Student: The target is a DUF1971 domain-containing protein from an unclassified Novosphingobium, possibly just one domain of it: MAEPYKTTSVWTSDRLPAGIRSAHSTKAGTWGLLNVLEGEVLLVFEDGSGNVRVTPGNPGLIPPEVLHHVEPAAGAKMQVEFYHENPLA

The starting design is a 72-residue minibinder: DLEENEEEFEDYIAEFARRNGFSRRERRRLRRLARRIIRILRRMGVETLQDAKDYMEAAGARIIRVMRRLLR

Predicted structure:
Amino acid sequence: MAEPYKTTSVWTSDRLPAGIRSAHSTKAGTWGLLNVLEGEVLLVFEDGSGNVRVTPGNPGLIPPEVLHHVEPAAGAKMQVEFYHENPLA
Amino acid sequence: DLEENEEEFEDYIAEFARRNGFSRRERRRLRRLARRIIRILRRMGVETLQDAKDYMEAAGARIIRVMRRLLR
């Protein structure tokens, strides 16, 4: 299966870059896979299509160019993997 | 941390720009604009080289728009 071309540091609710808490998107061709290592993070898609509650073992898929933000619960730990193709396909 | 690793960040900028269709001339200009890009990232609370790379991938669409604006 595909491997990520980059994996973020572990981000916690108190050490999350400000731009991740507000609407942002990846560039064309970059898929994100949001992994929650501890707790939970709400993945919010800005087009109103829905929210995804991301928990350990239940990653959240972020398609290229789709506006979203994250809302981590207190104590949550998360990490994002970036792929050049859909990792769940 | 970013300022201490400016040269490595310049290399990352160039590679990111190459992957995203910027010409060789544009990439050279973006290398020279690294300090301006660093200032933008620091206003967002991005302090380390690793977080800068992570943020550029996570918010790549925004970063591409910033780069295009800086090149005008």

Where do they meet?

Tutor: The site spans the target's strand residues Y5, K6, T7 and F82, a helical turn at A18 to I20, and loops that include S9, W11, R15 and H24 to K27. The binder faces it mainly with helices 3 and 4. All structures and binding changes here are computed, with no experimental confirmation. Each design makes swaps in the incumbent, the best binder so far.

Student: Take D51Y. In helix 3, D51 only grazes target S9, W11 and R15. What does tyrosine do?

Tutor: It is strongly disfavored by the calculation, and the complex has no reliable placement. A bulky ring may not fit there, and it removes a negative charge near target R15.

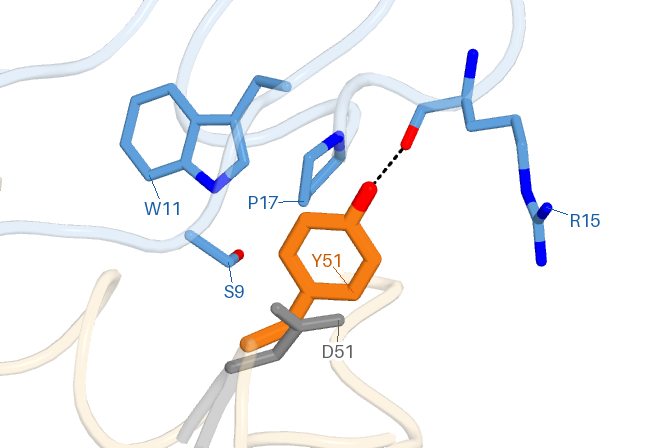
D51Y beside target S9, W11, R15 and P17, with the old side chain gray, the new one orange and target residues blue. Here and below, any dashes link polar atoms that lie close in one sampled model; the text goes by what most predictions agree on, which may be fewer bonds.

Student: What about G60Q in helix 4? The glycine makes a backbone-to-backbone hydrogen bond with target S25.

Tutor: This is predicted to improve binding, and it becomes the incumbent. Q60 keeps that bond, lies against target T26, K27 and T30, and hydrogen-bonds to Y5, T30 and the K27 backbone. A polar side chain seems to fill space that glycine leaves empty.

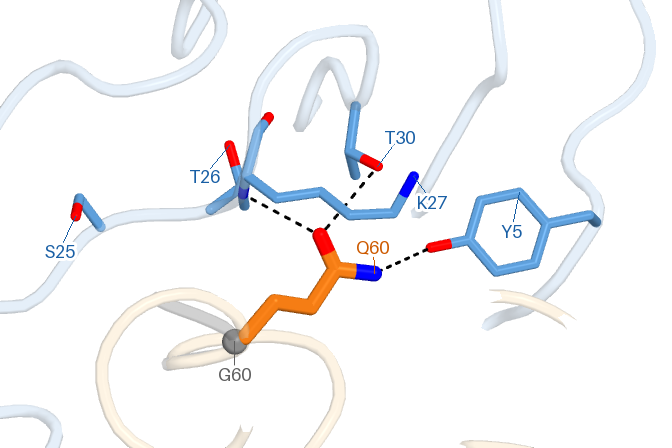
G60Q with target Y5, S25, T26, K27 and T30.

Student: And D1S+M44K? D1 has no lasting target contact, while M44 in helix 2 now just brushes target A18 and G19.

Tutor: The pair is predicted to be advantageous and is carried forward. S1 stays clear of the target, but K44 rests on G19 and forms backbone-to-backbone hydrogen bonds with A18 and G19. Better seating of helix 2 is a plausible reason, though neither swap is tested alone.

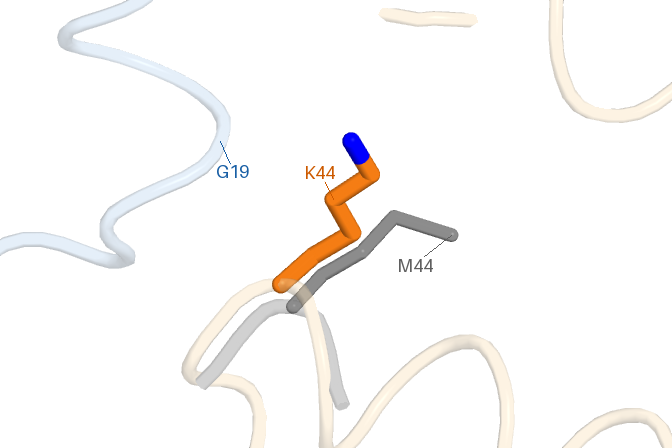
M44K with target G19.

Student: How does A58G+Q60L fare? A58 in helix 3 sits against target F82, and Q60 has its hydrogen bonds around the S25 loop.

Tutor: The calculation strongly disfavors it and finds no convincing arrangement. Glycine gives up a methyl group and can loosen a helix, while leucine has no side-chain hydrogen bonding. Either could be responsible.

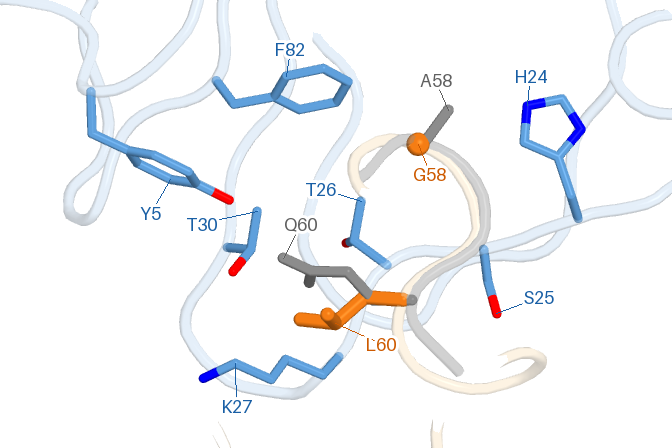
A58G+Q60L laid onto the earlier design's pose, with target Y5, H24 to K27, T30 and F82.

Student: Then what of Q60L alone, replacing the glutamine that reaches target Y5, K27 and T30?

Tutor: It is predicted to impair binding severely, again without a dependable pose. So leucine is enough for a loss of that size, and the effect of A58G remains unknown. Since glycine is workable here, the likely trouble is branched, nonpolar bulk among polar groups.

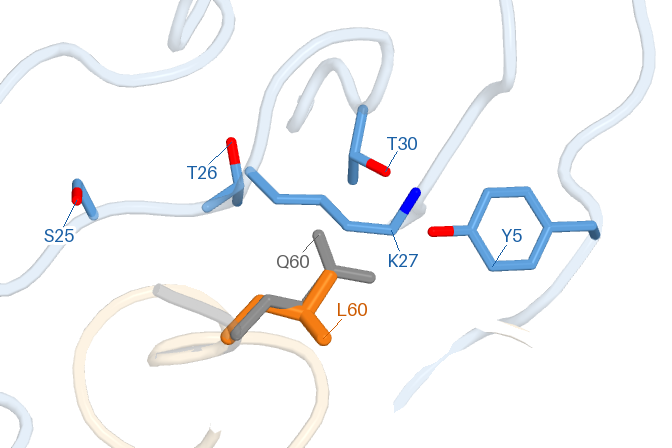
Q60L with target Y5, S25, T26, K27 and T30.

Student: Consider K44E+E57D. K44 meets target A18 and G19, and E57 in helix 3 hydrogen-bonds to target Y5 and touches K6 and F82.

Tutor: Together they are predicted to be very damaging. E44 still hydrogen-bonds to the target backbone but no longer rests on G19. The shorter D57 gains a salt bridge with K6 and loses Y5, while binder A58 leaves F82. The fit may have shifted, and a new salt bridge evidently doesn't guarantee a gain.

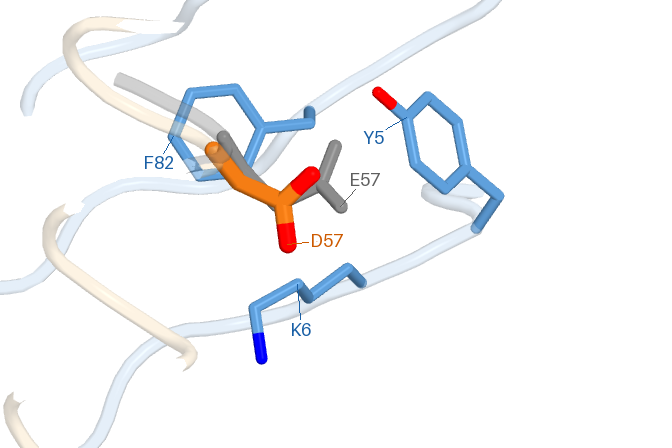
E57D with target Y5, K6 and F82.

Student: What happens with D51E+A58N+Q60H? In the incumbent, D51 hydrogen-bonds to target W11 and forms a salt bridge with R15. A58 touches F82, and Q60 lies along the S25 loop.

Tutor: This design is heavily disfavored by the calculation, leaving no trustworthy contacts to read. Each swap enlarges an interface side chain, so crowding is possible, but the blame can't be divided.

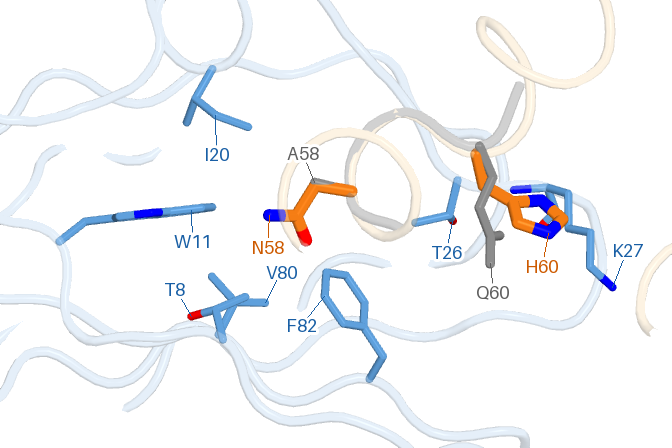
A58N and Q60H laid onto the earlier design's pose, with target T8, W11, I20, T26, K27, V80 and F82.

Student: And Y55F+A61E? Y55 in helix 3 covers target G19 and I20, and A61 in helix 4 shares a backbone hydrogen bond with target S25.

Tutor: The combination is predicted to impair binding. F55 keeps the same partners. E61 adds a hydrogen bond to S25 but comes near the target's E65. Repulsion between those acids could explain it, although the missing tyrosine hydroxyl might matter too.

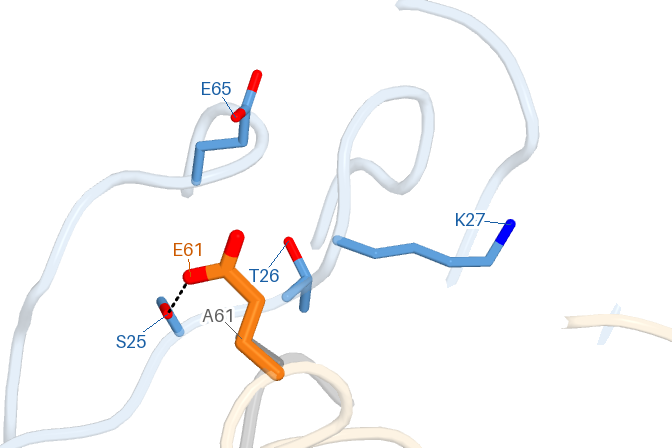
A61E with target S25, T26, K27 and E65.

Student: Take F9L+K53E+R62F. F9 in helix 1 has no steady partner on the target, K53 in helix 3 skims target K6, and R62 in helix 4 skims target A23.

Tutor: The calculation strongly favors this design, making it the incumbent. Yet L9 and F62 make no persistent target contact, and E53 still only skims K6. The contacts don't explain the gain, and no single swap can take the credit.

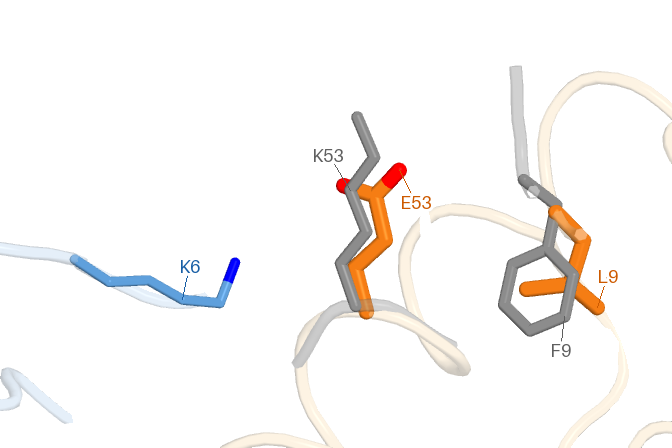
K53E and F9L, with target K6.

Student: What does A61I do, where alanine offers just its backbone bond to target S25?

Tutor: It is predicted to be tolerated, with no clear change, so the incumbent stays. I61 keeps the bond and leans on target S25, T26 and K27, while binder E53 forms a salt bridge with K6. There seems to be room here, but little reward for filling it.

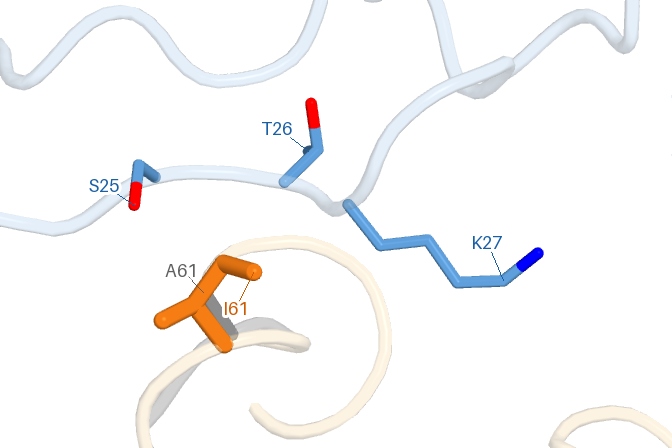
A61I with target S25, T26 and K27.

Student: How about D51E+E57A+A61V? D51 engages target W11, R15 and P17, E57 engages Y5, K6 and F82, and A61 bonds to S25.

Tutor: That set is predicted to be damaging. E51 holds none of the aspartate's contacts, A57 loses Y5, and V61 lies along the loop much as isoleucine does. I suspect position 51, where an extra methylene may misplace the carboxylate, but the swaps aren't separated.

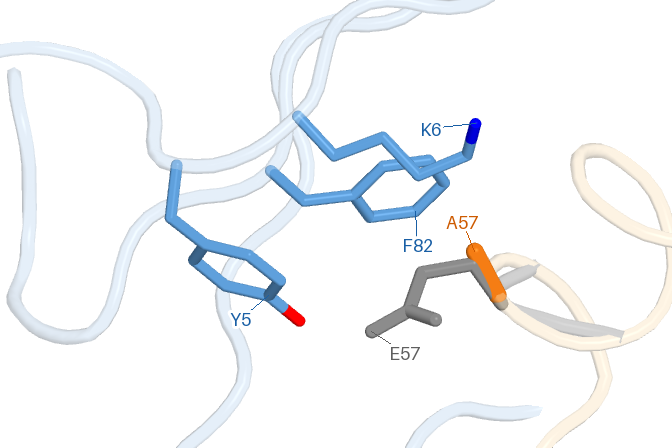
E57A with target Y5, K6 and F82.

Student: And D54N+E57D+A59V? D54 in helix 3 has a salt bridge with target K6, hydrogen-bonds to S9, and touches T8 and W11. E57 bonds to Y5, and A59, in a loop, lightly touches target H24 and S25.

Tutor: Predicted binding is badly impaired, and no credible pose emerges. Asparagine would forfeit the salt bridge, but the shorter acid at 57 or the larger residue at 59 could also contribute.

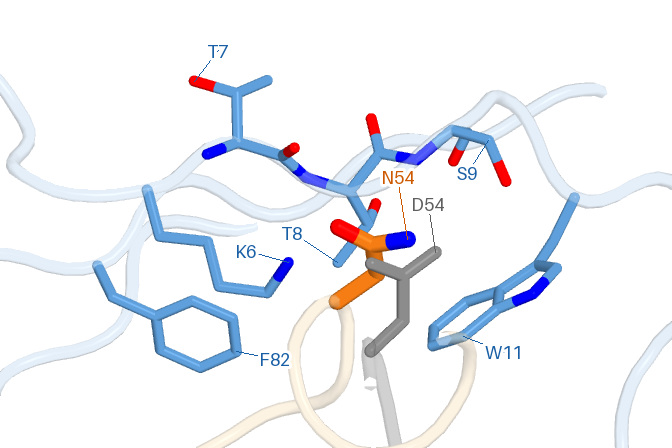
D54N laid onto the earlier design's pose, with target K6, T7, T8, S9, W11 and F82.

Student: What about Q60S, changing the side chain that hydrogen-bonds to target Y5, T30 and the K27 backbone?

Tutor: The calculation rates it about level with the incumbent, which stays. S60 loses Y5 and T30, but keeps the bonds to the S25 and K27 backbones and still touches K27. Glutamine's longer reach thus appears dispensable. Set beside leucine, this suggests that polarity matters more than size.

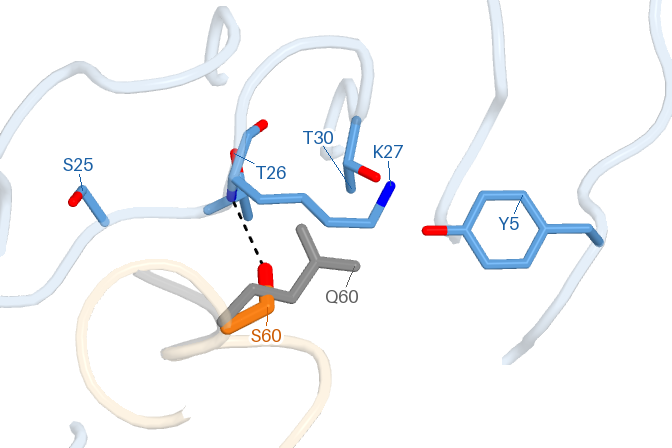
Q60S with target Y5, S25, T26, K27 and T30.

Student: Consider N5D+A14V. Both positions are in helix 1, without any sustained target contact.

Tutor: The pair is predicted to be neutral and isn't kept. Neither new residue engages the target, which probably explains why little changes.

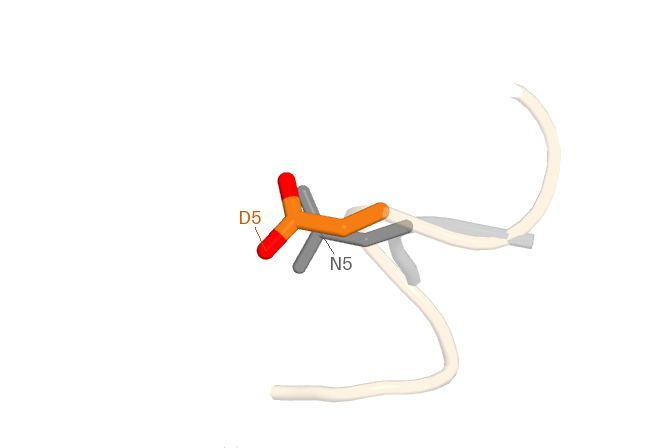
N5D, with no target residue close enough to be drawn.

Student: What does D54W do in place of the aspartate that meets target K6, T8, S9 and W11?

Tutor: It is predicted to be highly damaging. The tryptophan touches target T8, W11, L16, I20, M78, V80 and F82, but the position's salt bridge and hydrogen bonds vanish. Binder K44 also loses its A18 bond and its seat on G19. Broad hydrophobic contact apparently can't repay the lost polar pairing and the disturbance elsewhere.

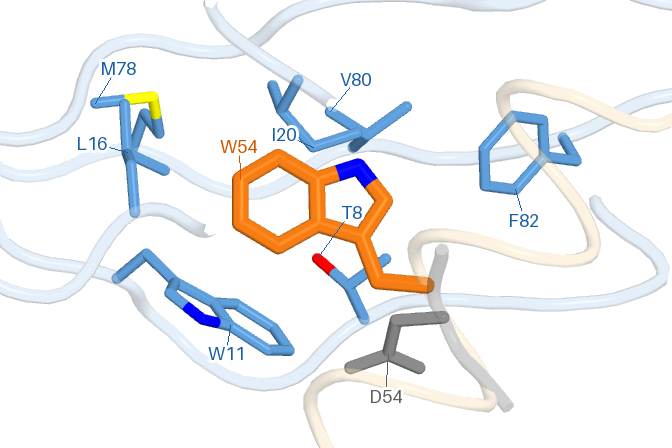
D54W with target T8, W11, L16, I20, M78, V80 and F82.

Student: And E57I+Q60S? Both original side chains hydrogen-bond to target Y5. E57 also touches K6 and F82, and Q60 reaches T30.

Tutor: This is predicted to be tolerated, leaving the incumbent in place. I57 still lies against K6 and F82, and S60 keeps its bonds to the loop backbone. Neither bonds to Y5, so those bonds look optional. Position 57 may serve more through its carbon chain than its charge.

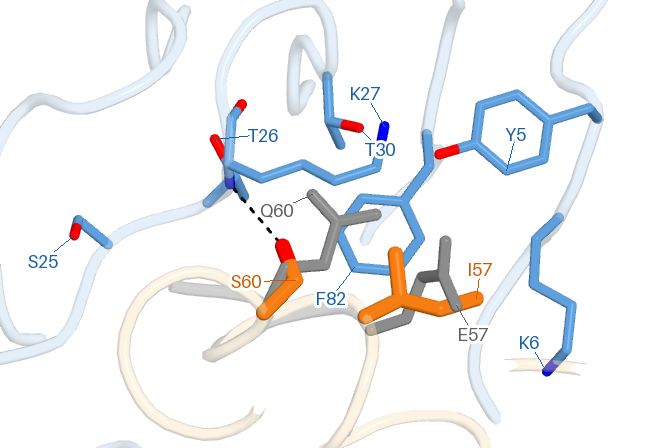
E57I+Q60S with target Y5, K6, S25, T26, K27, T30 and F82.

Student: How does G45F fare? This glycine, in the loop after helix 2, makes only glancing contact with target P17 and A18.

Tutor: It is sharply disfavored by the calculation, with no well-defined complex. The turn may need a backbone shape that glycine adopts easily, or the ring may collide with the target.

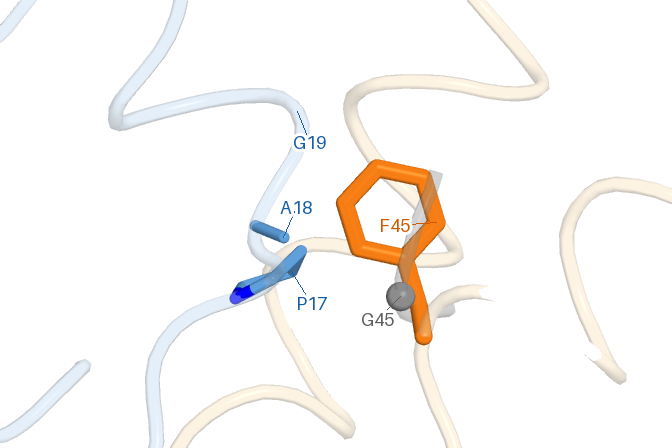
G45F laid onto the earlier design's pose, with target P17, A18 and G19.

Student: What about Q50G+E53R in helix 3? Q50 grazes target K6 and S9, and E53 grazes K6.

Tutor: Predicted binding is essentially unchanged, and the incumbent stands. G50 has no regular contact, and R53 remains at the edge of K6. Tolerating this charge reversal argues against attraction to K6 as the source of the gain from F9L+K53E+R62F.

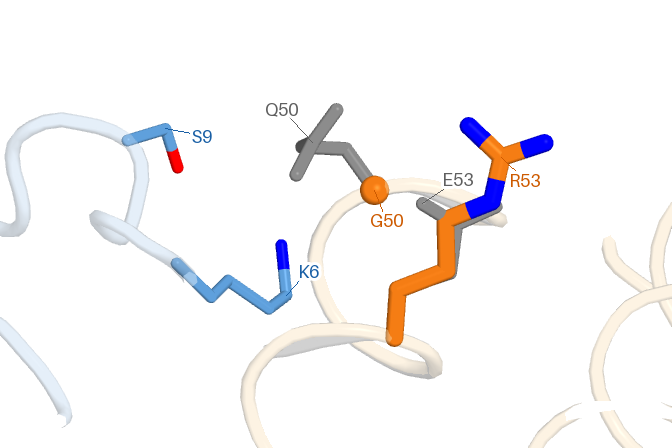
Q50G+E53R with target K6 and S9.

Student: Which design is best overall?

Tutor: The one carrying G60Q, D1S+M44K and F9L+K53E+R62F. It is strongly favored over the start by the calculation, and its interface is modelled with confidence. Its sequence is: SLEENEEELEDYIAEFARRNGFSRRERRRLRRLARRIIRILRRKGVETLQDAEDYMEAAQAFIIRVMRRLLR

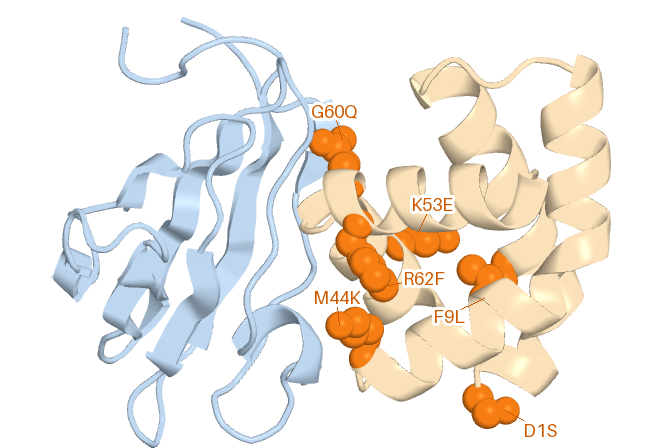
The final complex, with the target pale blue, the binder pale orange and side chains that differ from the start as orange spheres.

Student: So what does this target want from a binder?

Tutor: The predictions favor short acids in helix 3: D51 facing target W11 and R15, and D54 facing K6 and S9. A large aromatic at either position is very costly, and even conservative replacements appear only in disfavored combinations. Nearby, Y55 covers target G19 and I20, and A58 meets F82, though neither is varied alone. Position 57 lies against K6 and F82, with glutamate or, alongside S60, isoleucine. Both designs with aspartate there fare poorly, but each carries other swaps.

In helix 4, the predictions favor backbone bonds from positions 60 and 61 to target S25, with polar glutamine or serine at 60 and alanine or isoleucine at 61. Binder N20 and I64 flank target K27. At the end of helix 2, they favor keeping K44 against target A18 and G19, followed by glycine at 45.

They argue against leucine at 60, phenylalanine at 45 and, less certainly, an acid at 61 near target E65. Above all, they favor preserving the polar pairings of D51 and D54 and the backbone bonds over simply adding contact surface.